The target is a DUF4411 family protein from Actinomycetes.

Target sequence: MYLLDANIFIQSNRAHYGLDFVPAFWDWLDDSYNAGLLKSIKKVGDEISAGNDDLTTWAANRPYLFATLDSSCGPHLAKLSQWATTHHFTQAAINDFLSVADYQLVAYARAHNMTVVTMEKADPKRKNKIKIPDACVAMGVKWKGPFDMLRDEKASFVLK

Starting minibinder sequence: NARLVSFLRFLLNFMRMDVEEARERARRRGRRGRASARERRALRELKRVARESERALRRVARGEEVSDERLKELIAQSLDALVEYQDAI

Predicted structure:
């Protein structure tokens, strides 16, 4: 089961940059959610809602896609924040990470045994930015890119 | 087959973005740094699949027939190329 970061939605929306609307990908997301394959979290939905475009409208019509954190996330939020504060990141990087969806996303994925889907690349030497893959490694959370997810789920076979 | 065409166009947009970013990285590197052999091979494949996908989409735009089987093949090749390139950089 996959847990999608905000950039999956944002960059996918940008990919049809002045071209035709791309309904096949968004239909696949709806079908995959209904099959229990993927979701995201409310904080991601909130970050999308800060915009004012077609993606904002699309997300507003799908509140069920964006799960609220539950009590099982608490221990993992605590462990992840302890890791962030003790791993020689700059204070600015720590504060930013704890304030955005990335923090909640990794903790939710750990609590619910999900694979995080992100376009970010691991950068374990970087101190001024906490990258989602590096947080996933710290928490023992699997992660992959969106094209790897689409390939593994054989998305071309589920399109009509 | 409009959904397959739409999905291939979606992937082509990402392949084009990666090719353009690779050109910018190569320009910034100059003579002092070269991409790895893995990255160079992945980029060649990405460019090949992008060109073939562009040709197929042009045929569809002209009203020519492109089989669903061919569109699915290009989609699979595009996903493989994107994954391999992202892993190589």
């Amino acid at each position: 089961m996959y847990l999608l970061d905000a950039n999956i939605f944002i960059q996918s929306n940008r990919a049809h940059y002045g071209l035709d609307f791309v309904p096949a990908f968004w239909d696949w997301l709806d079908d995959s959610y209904n099959a229990g394959l993927l979701k995201s979290i409310k904080k991601v939905g909130d970050e999308i809602s800060a915009g004012n475009d077609d993606l904002t409208t699309w997300a507003a019509n799908r509140p069920y896609l964006f799960a609220t954190l539950d009590s099982s996330c608490g221990p993992h939020l605590a462990k992840l924040s302890q890791w962030a504060t003790t791993h020689h990141f700059t204070q600015a990087a720590i504060n930013d990470f704890l304030s955005v969806a990335d923090y909640q996303l990794v903790a939710y994925a750990r609590a619910h045994n999900m694979t995080v889907v992100t376009m970010e690349k691991a950068d374990p030497k970087r101190k001024n930015k906490i990258k989602i893959p590096d947080a996933c490694v710290a928490m023992g959370v699997k992660w992959k890119g969106p094209f790897d997810m689409l390939r593994d789920e054989k998305a071309s076979f589920v399109l009509k | 087959n409009a959904r397959l065409v739409s999905f291939l166009r979606f992937l082509l947009n990402f392949m084009r973005m990666d090719v353009e970013e690779a050109r910018e990285r190569a320009r910034r590197r100059g003579r002092r740094g070269r991409a790895s052999a893995r990255e160079r091979r992945a980029l060649r494949e990405l460019k090949r699949v992008a060109r073939e996908s562009e040709r197929a989409l042009r045929r569809v735009a002209r009203g020519e027939e492109v089989s669903d089987e061919r569109l699915k093949e290009l989609i699979a090749q595009s996903l493989d190329a994107l994954v391999e390139y992202q892993d190589a950089i």

All structures and binding effects described here come from computation, and none has been measured.

The starting design is the first template, meaning the best design so far, from which each variant is made and against which it is judged. Variant p.Phe10Asp + p.Val83Met changes two of its helices. In helix 1, Phe10 rests against target Ser12, Ala15, Val22 and Phe25, while in helix 3, Val83 touches target Phe147, Asp148 and Arg151. Predicted affinity falls sharply, and the binder has no reliable placement on the target. Burying a carboxylate in a largely nonpolar site is a plausible cause, although the longer methionine may also contribute.

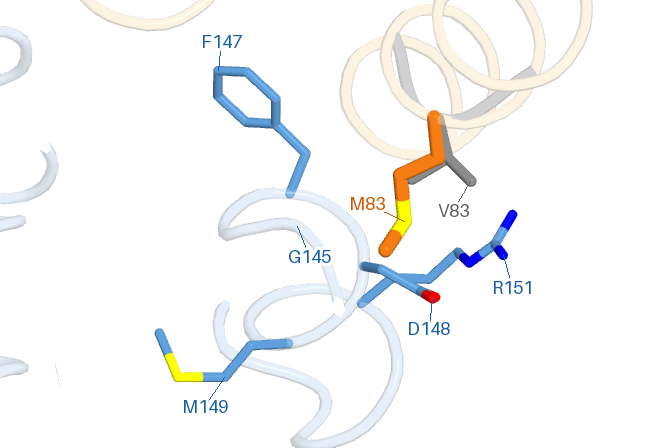
Mutation p.Val83Met laid onto the template's pose near target Phe147, Asp148 and Arg151, with the old side chain gray, the new one orange and target residues blue. These views use one predicted model apiece and draw its polar contacts as dashes; the text counts only contacts that most of the models share.

Mutation p.Phe10Leu replaces the same ring, which lies against target Ser12, Ala15, Val22 and Phe25, with a branched aliphatic group. The variant is predicted to bind worse, and its bound arrangement is uncertain. Since leucine is also nonpolar, hydrophobicity alone seems insufficient here, and the site probably needs the size or flat shape of a ring.

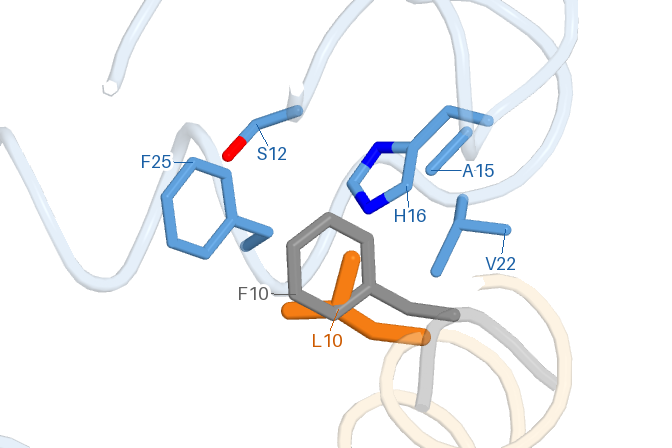
Mutation p.Phe10Leu with target Ser12, Ala15, His16, Val22 and Phe25.

In p.Leu11Glu + p.Ile75Gly, the helix 1 leucine contacts target Phe147, whereas the helix 3 isoleucine has no consistent partner on the target. This is expected to be a weaker binder, with no dependable complex from which to read contacts. Glutamate is a poor match for an aromatic face and glycine tends to destabilize helices, so either mutation could be responsible.

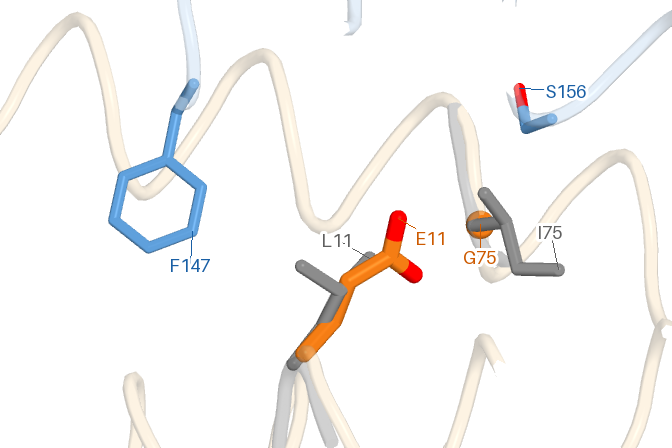
Mutations p.Leu11Glu + p.Ile75Gly with target Phe147 and Ser156.

Variant p.Phe10Tyr adds a hydroxyl to the helix 1 ring that sits among target Ser12, Ala15, Val22 and Phe25. Predicted affinity rises, and the variant becomes the template. Tyr10 stays against target Ser12 and Phe25 and now forms a hydrogen bond to that serine. Elsewhere, binder Arg3 gains contact with target Phe157, and binder Arg9 loses its salt bridge to target Asp20. Tyrosine probably suits the site because it keeps the aromatic bulk while giving the serine a polar partner.

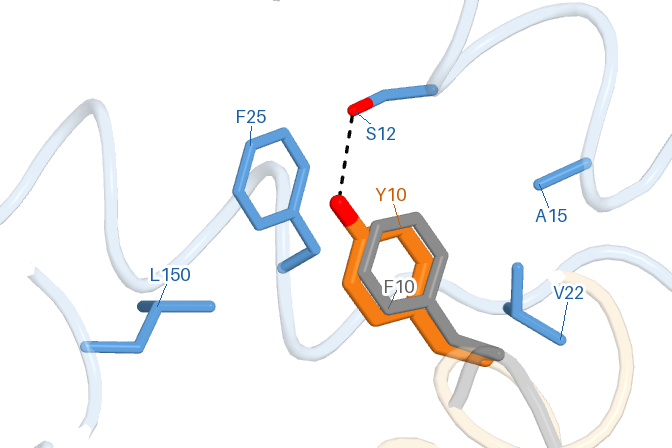
Mutation p.Phe10Tyr with target Ser12, Ala15, Val22, Phe25 and Leu150.

Variant p.Asn13Ile + p.Val83Glu exchanges polar and nonpolar character at two sites. Asn13 in helix 1 touches target Ala15 and hydrogen bonds to its backbone, and Val83 lies against target Phe147, Asp148 and Arg151. The pair is predicted to bind much worse, and no convincing binding mode emerges. Isoleucine's side chain cannot supply the hydrogen bond, and glutamate would bring a negative charge close to target Phe147 and Asp148. These possible costs cannot be separated.

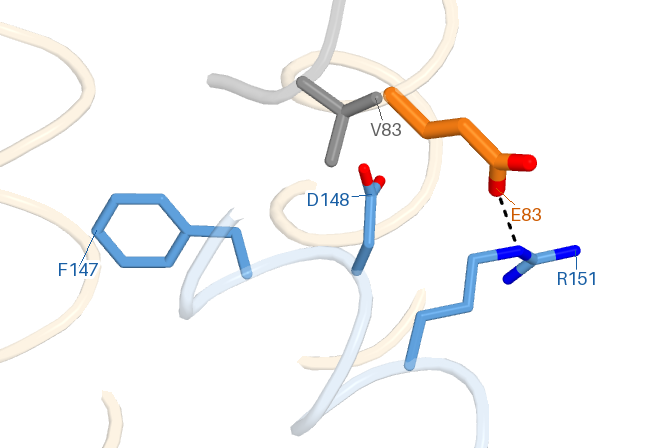
Mutation p.Val83Glu with target Phe147, Asp148 and Arg151.

Mutation p.Phe14Leu acts on a helix 1 ring that reaches target Gln11, Ser12, Ala15, Met119 and Phe147. A large fall in predicted affinity follows, and the binder's position on the target becomes uncertain. The phenylalanine spans residues from distant parts of the target chain, and leucine is probably too small to fill the space between them.

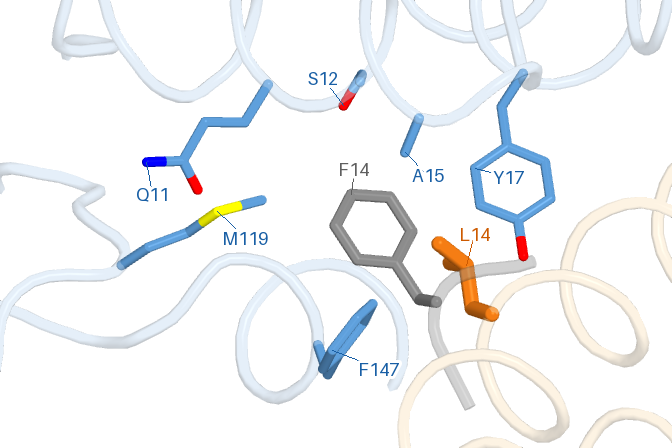
Mutation p.Phe14Leu with target Gln11, Ser12, Ala15, Met119 and Phe147.

Variant p.Phe14Tyr + p.Ile75Trp adds a hydroxyl to that same ring and enlarges Ile75 in helix 3, which makes no lasting target contact. It is predicted to bind worse. Tyr14 keeps the phenylalanine's neighbors and adds a hydrogen bond to the backbone of target Ser12, while Trp75 reaches target Lys154 and Phe157. These added contacts do not explain the result, and neither mutation can be singled out.

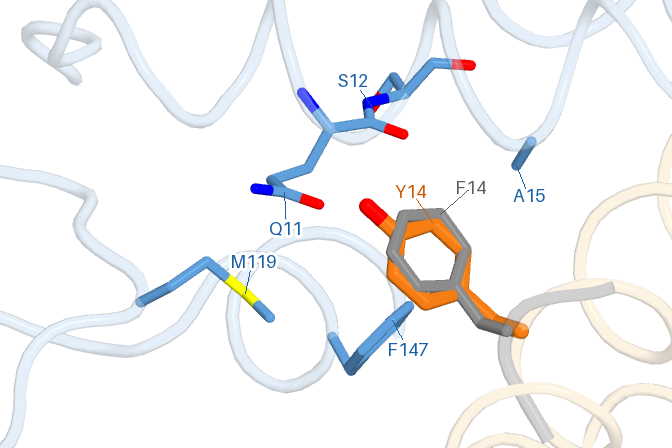
Mutation p.Phe14Tyr with target Gln11, Ser12, Ala15, Met119 and Phe147.

With p.Phe7Ser, a small polar residue replaces a helix 1 ring that, in the current template, touches target Leu150, Phe157 and Val158. Predicted affinity falls. Ser7 contacts target Phe157 and hydrogen bonds to its backbone, and binder Tyr10 also gains contact with Phe157. The new bond apparently does not make up for the nonpolar surface that serine leaves uncovered.

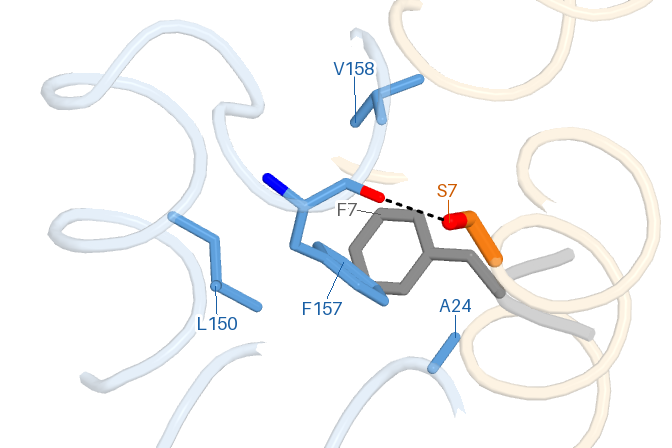
Mutation p.Phe7Ser with target Ala24, Leu150, Phe157 and Val158.

Near the end of helix 3, p.Gln86Arg changes a residue that leans on target Phe147 and hydrogen bonds through its own backbone to target Lys121. The variant is expected to be a stronger binder and becomes the template, carrying Tyr10 with it. Arg86 keeps both interactions. Binder Asn13 gains contact with target His16, while binder Arg3 loses contact with target Phe157. With the same partners at position 86, the contacts give no clear reason for the gain.

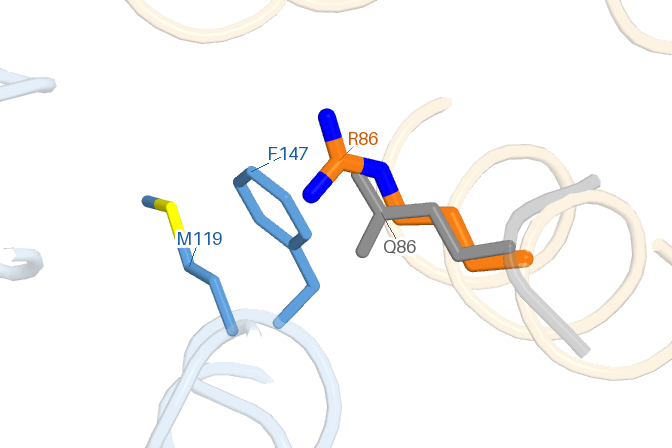
Mutation p.Gln86Arg with target Met119 and Phe147.

Variant p.Lys72Ile + p.Ala76Asp alters the earlier part of helix 3, where Lys72 only grazes target Ser156 and Ala76 has no regular target contact. It is predicted to bind better, so both mutations join the template. Ile72 rests on target Val158, and Asp76 forms a salt bridge with target Lys154. In helix 1, Arg3 now touches target Phe157 and bonds to its backbone, Leu4 meets target Val158, and Phe7 loses target Leu150. The new nonpolar contact and the charge pair could both help secure the target's C-terminal segment, but their individual shares are unknown.

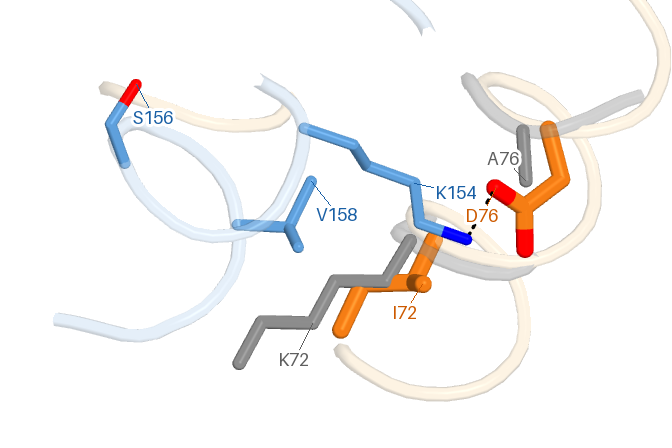
Mutations p.Lys72Ile + p.Ala76Asp with target Lys154, Ser156 and Val158.

Both leucines in p.Leu11Tyr + p.Leu79Gln contact target Phe147, Leu11 from helix 1 and Leu79 from helix 3. The latter also touches target Leu150 and Arg151. Predicted affinity falls steeply, leaving no trustworthy model of the complex. Tyrosine may crowd the space around the target's ring, glutamine may be too polar for it, or both effects may apply.

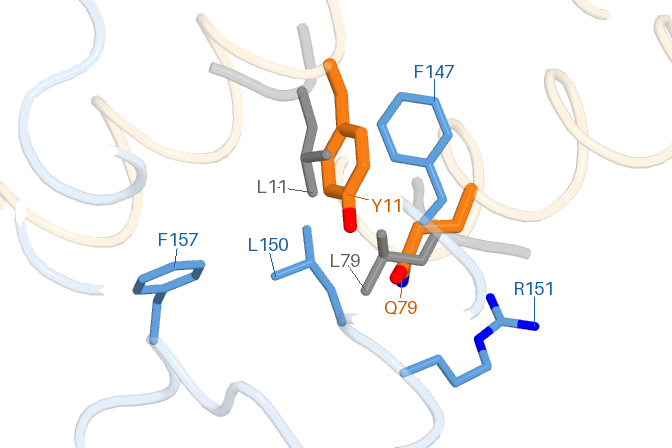
Mutations p.Leu11Tyr + p.Leu79Gln with target Phe147, Leu150, Arg151 and Phe157.

In p.Ser6Asn + p.Ile72Arg, the helix 1 serine touches target Ala24 and hydrogen bonds to its backbone, and the helix 3 isoleucine sits on target Val158. The result is expected to be a much weaker binder. Asn6 contacts target Pro23 instead, while Arg72 lies along target Ser156 and Phe157 and bonds to the Ser156 backbone. Binder Arg3 trades target Phe157 for a salt bridge with target Asp27, binder Leu4 loses target Val158, and binder Phe7 gains target Leu150 and Ala155. Losing the Ala24 bond and the cover over Val158 may outweigh these gains, though neither mutation is tested alone.

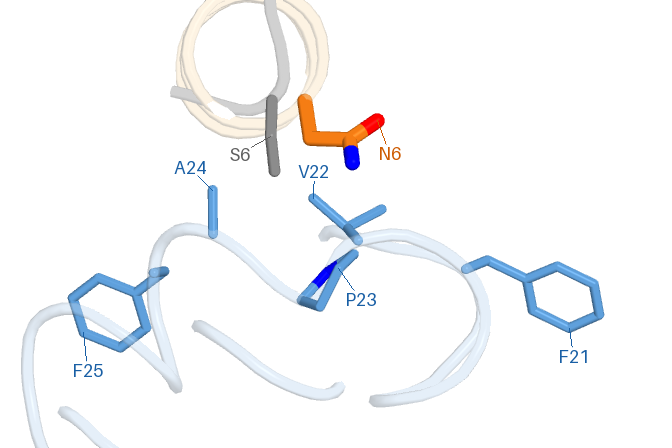
Mutation p.Ser6Asn with target Phe21, Val22, Pro23, Ala24 and Phe25.

Mutation p.Tyr10Glu replaces the helix 1 tyrosine, which hydrogen bonds to target Ser12 and by now also touches target His16, Val22 and Phe25. The variant is predicted to bind far worse and cannot be placed reliably. Glutamate can accept hydrogen bonds, but it lacks a ring and is costly to remove from water. Together with the aspartate and leucine variants, this suggests a preference for an uncharged aromatic residue here.

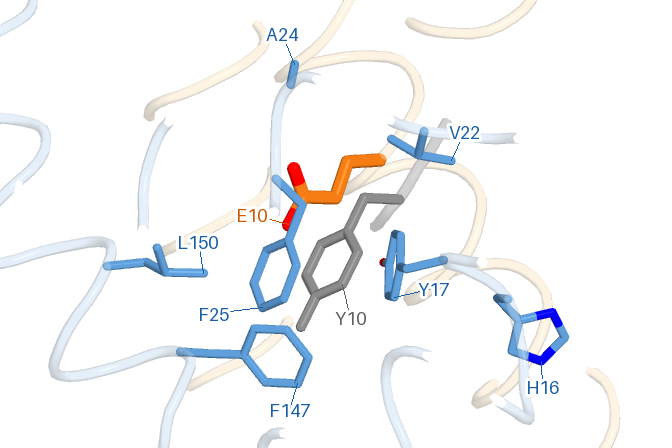
Mutation p.Tyr10Glu with target residues including His16, Val22 and Phe25.

Variant p.Asn13Ser + p.Arg86Val shortens a side chain on each of helices 1 and 3. Asn13 hydrogen bonds to target His16 and the backbone of target Ala15, while Arg86 contacts target Phe147 and bonds through its backbone to target Lys121. Predicted affinity falls by a wide margin. Ser13 makes no persistent contact, and Val86 keeps the backbone bond but no longer reaches Phe147. Binder Phe7 also loses target Phe25 and Trp28, and binder Arg3 loses its packing against target Phe157, although binder Leu79 gains target Lys154. Insufficient reach at either mutated position could account for the result.

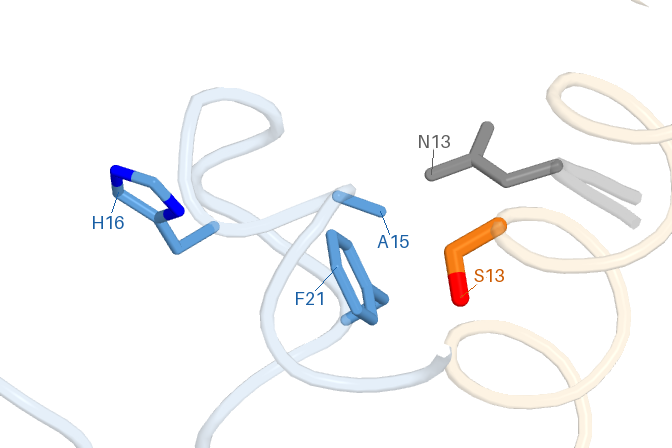
Mutation p.Asn13Ser with target Ala15, His16 and Phe21.

Mutation p.Phe7Ile removes the helix 1 ring that now lies against target Ala24, Phe25, Trp28 and Phe157. Predicted affinity is about unchanged, and the template keeps Phe7. Of those partners, Ile7 retains only Phe157. Binder Ile72 gains target Leu159, while binder Arg3 stops packing against Phe157, and target His16 loses its contact with binder Tyr10 and its hydrogen bond with binder Asn13. Set beside the serine variant, made on an earlier template, this suggests that nonpolar bulk matters more than aromaticity at position 7.

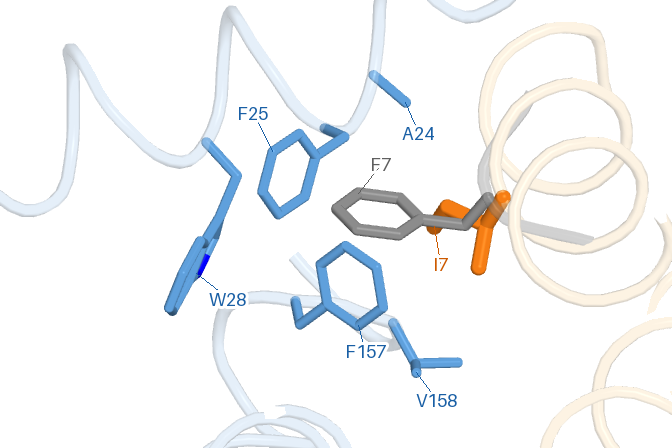
Mutation p.Phe7Ile with target Ala24, Phe25, Trp28, Phe157 and Val158.

Variant p.Leu82Ala trims a helix 3 leucine whose only target partner is Phe147. It is expected to be a far weaker binder, with no well-defined bound position. Alanine probably leaves a gap beside the target's ring, and it may also loosen the packing between the binder's own helices.

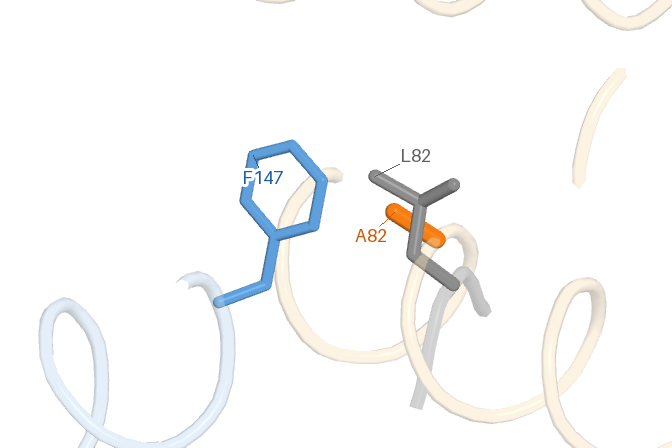
Mutation p.Leu82Ala with target Phe147.

The best design overall is the template carrying p.Phe10Tyr + p.Lys72Ile + p.Ala76Asp + p.Gln86Arg, which is predicted to bind far better than the starting design.

Final sequence: NARLVSFLRYLLNFMRMDVEEARERARRRGRRGRASARERRALRELKRVARESERALRRVARGEEVSDERLIELIDQSLDALVEYRDAI

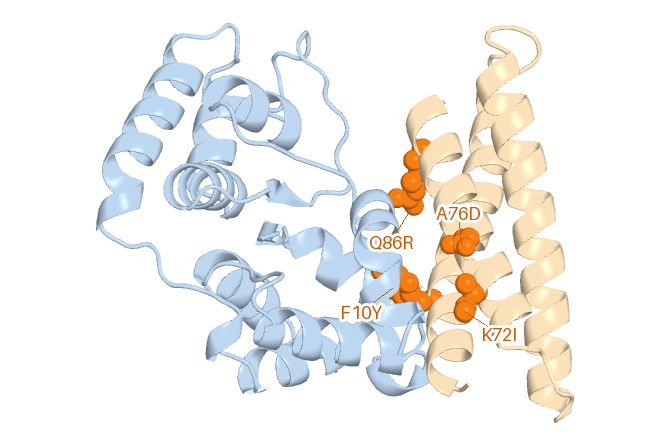
The whole final complex, with the target pale blue, the binder pale orange and the side chains that differ from the start as orange spheres.

The predictions favor a binder that surrounds target Phe147 with nonpolar side chains from helices 1 and 3, namely Leu11, Phe14, Leu79, Leu82 and Val83. Single mutations support keeping the ring at position 14 and the full leucine at 82, whereas the evidence for 11, 79 and 83 comes from paired changes. Binder position 10 does best with an aromatic residue, preferably a tyrosine that can bond to target Ser12. Position 7 is more tolerant and accepts either phenylalanine or isoleucine.

Around this core, the predictions favor arginine at binder position 86 and the combination of Ile72 against target Val158 with Asp76 opposite target Lys154. Binder Ser6 and Asn13, which bond to the target's backbone, also appear worth keeping, though each is changed only alongside another residue. The changes to avoid are acidic residues in the nonpolar core, smaller side chains at positions 10, 14 and 82, and a small polar residue at 7. An extra hydrogen bond does not by itself assure higher predicted affinity, particularly when it comes at the expense of nonpolar packing.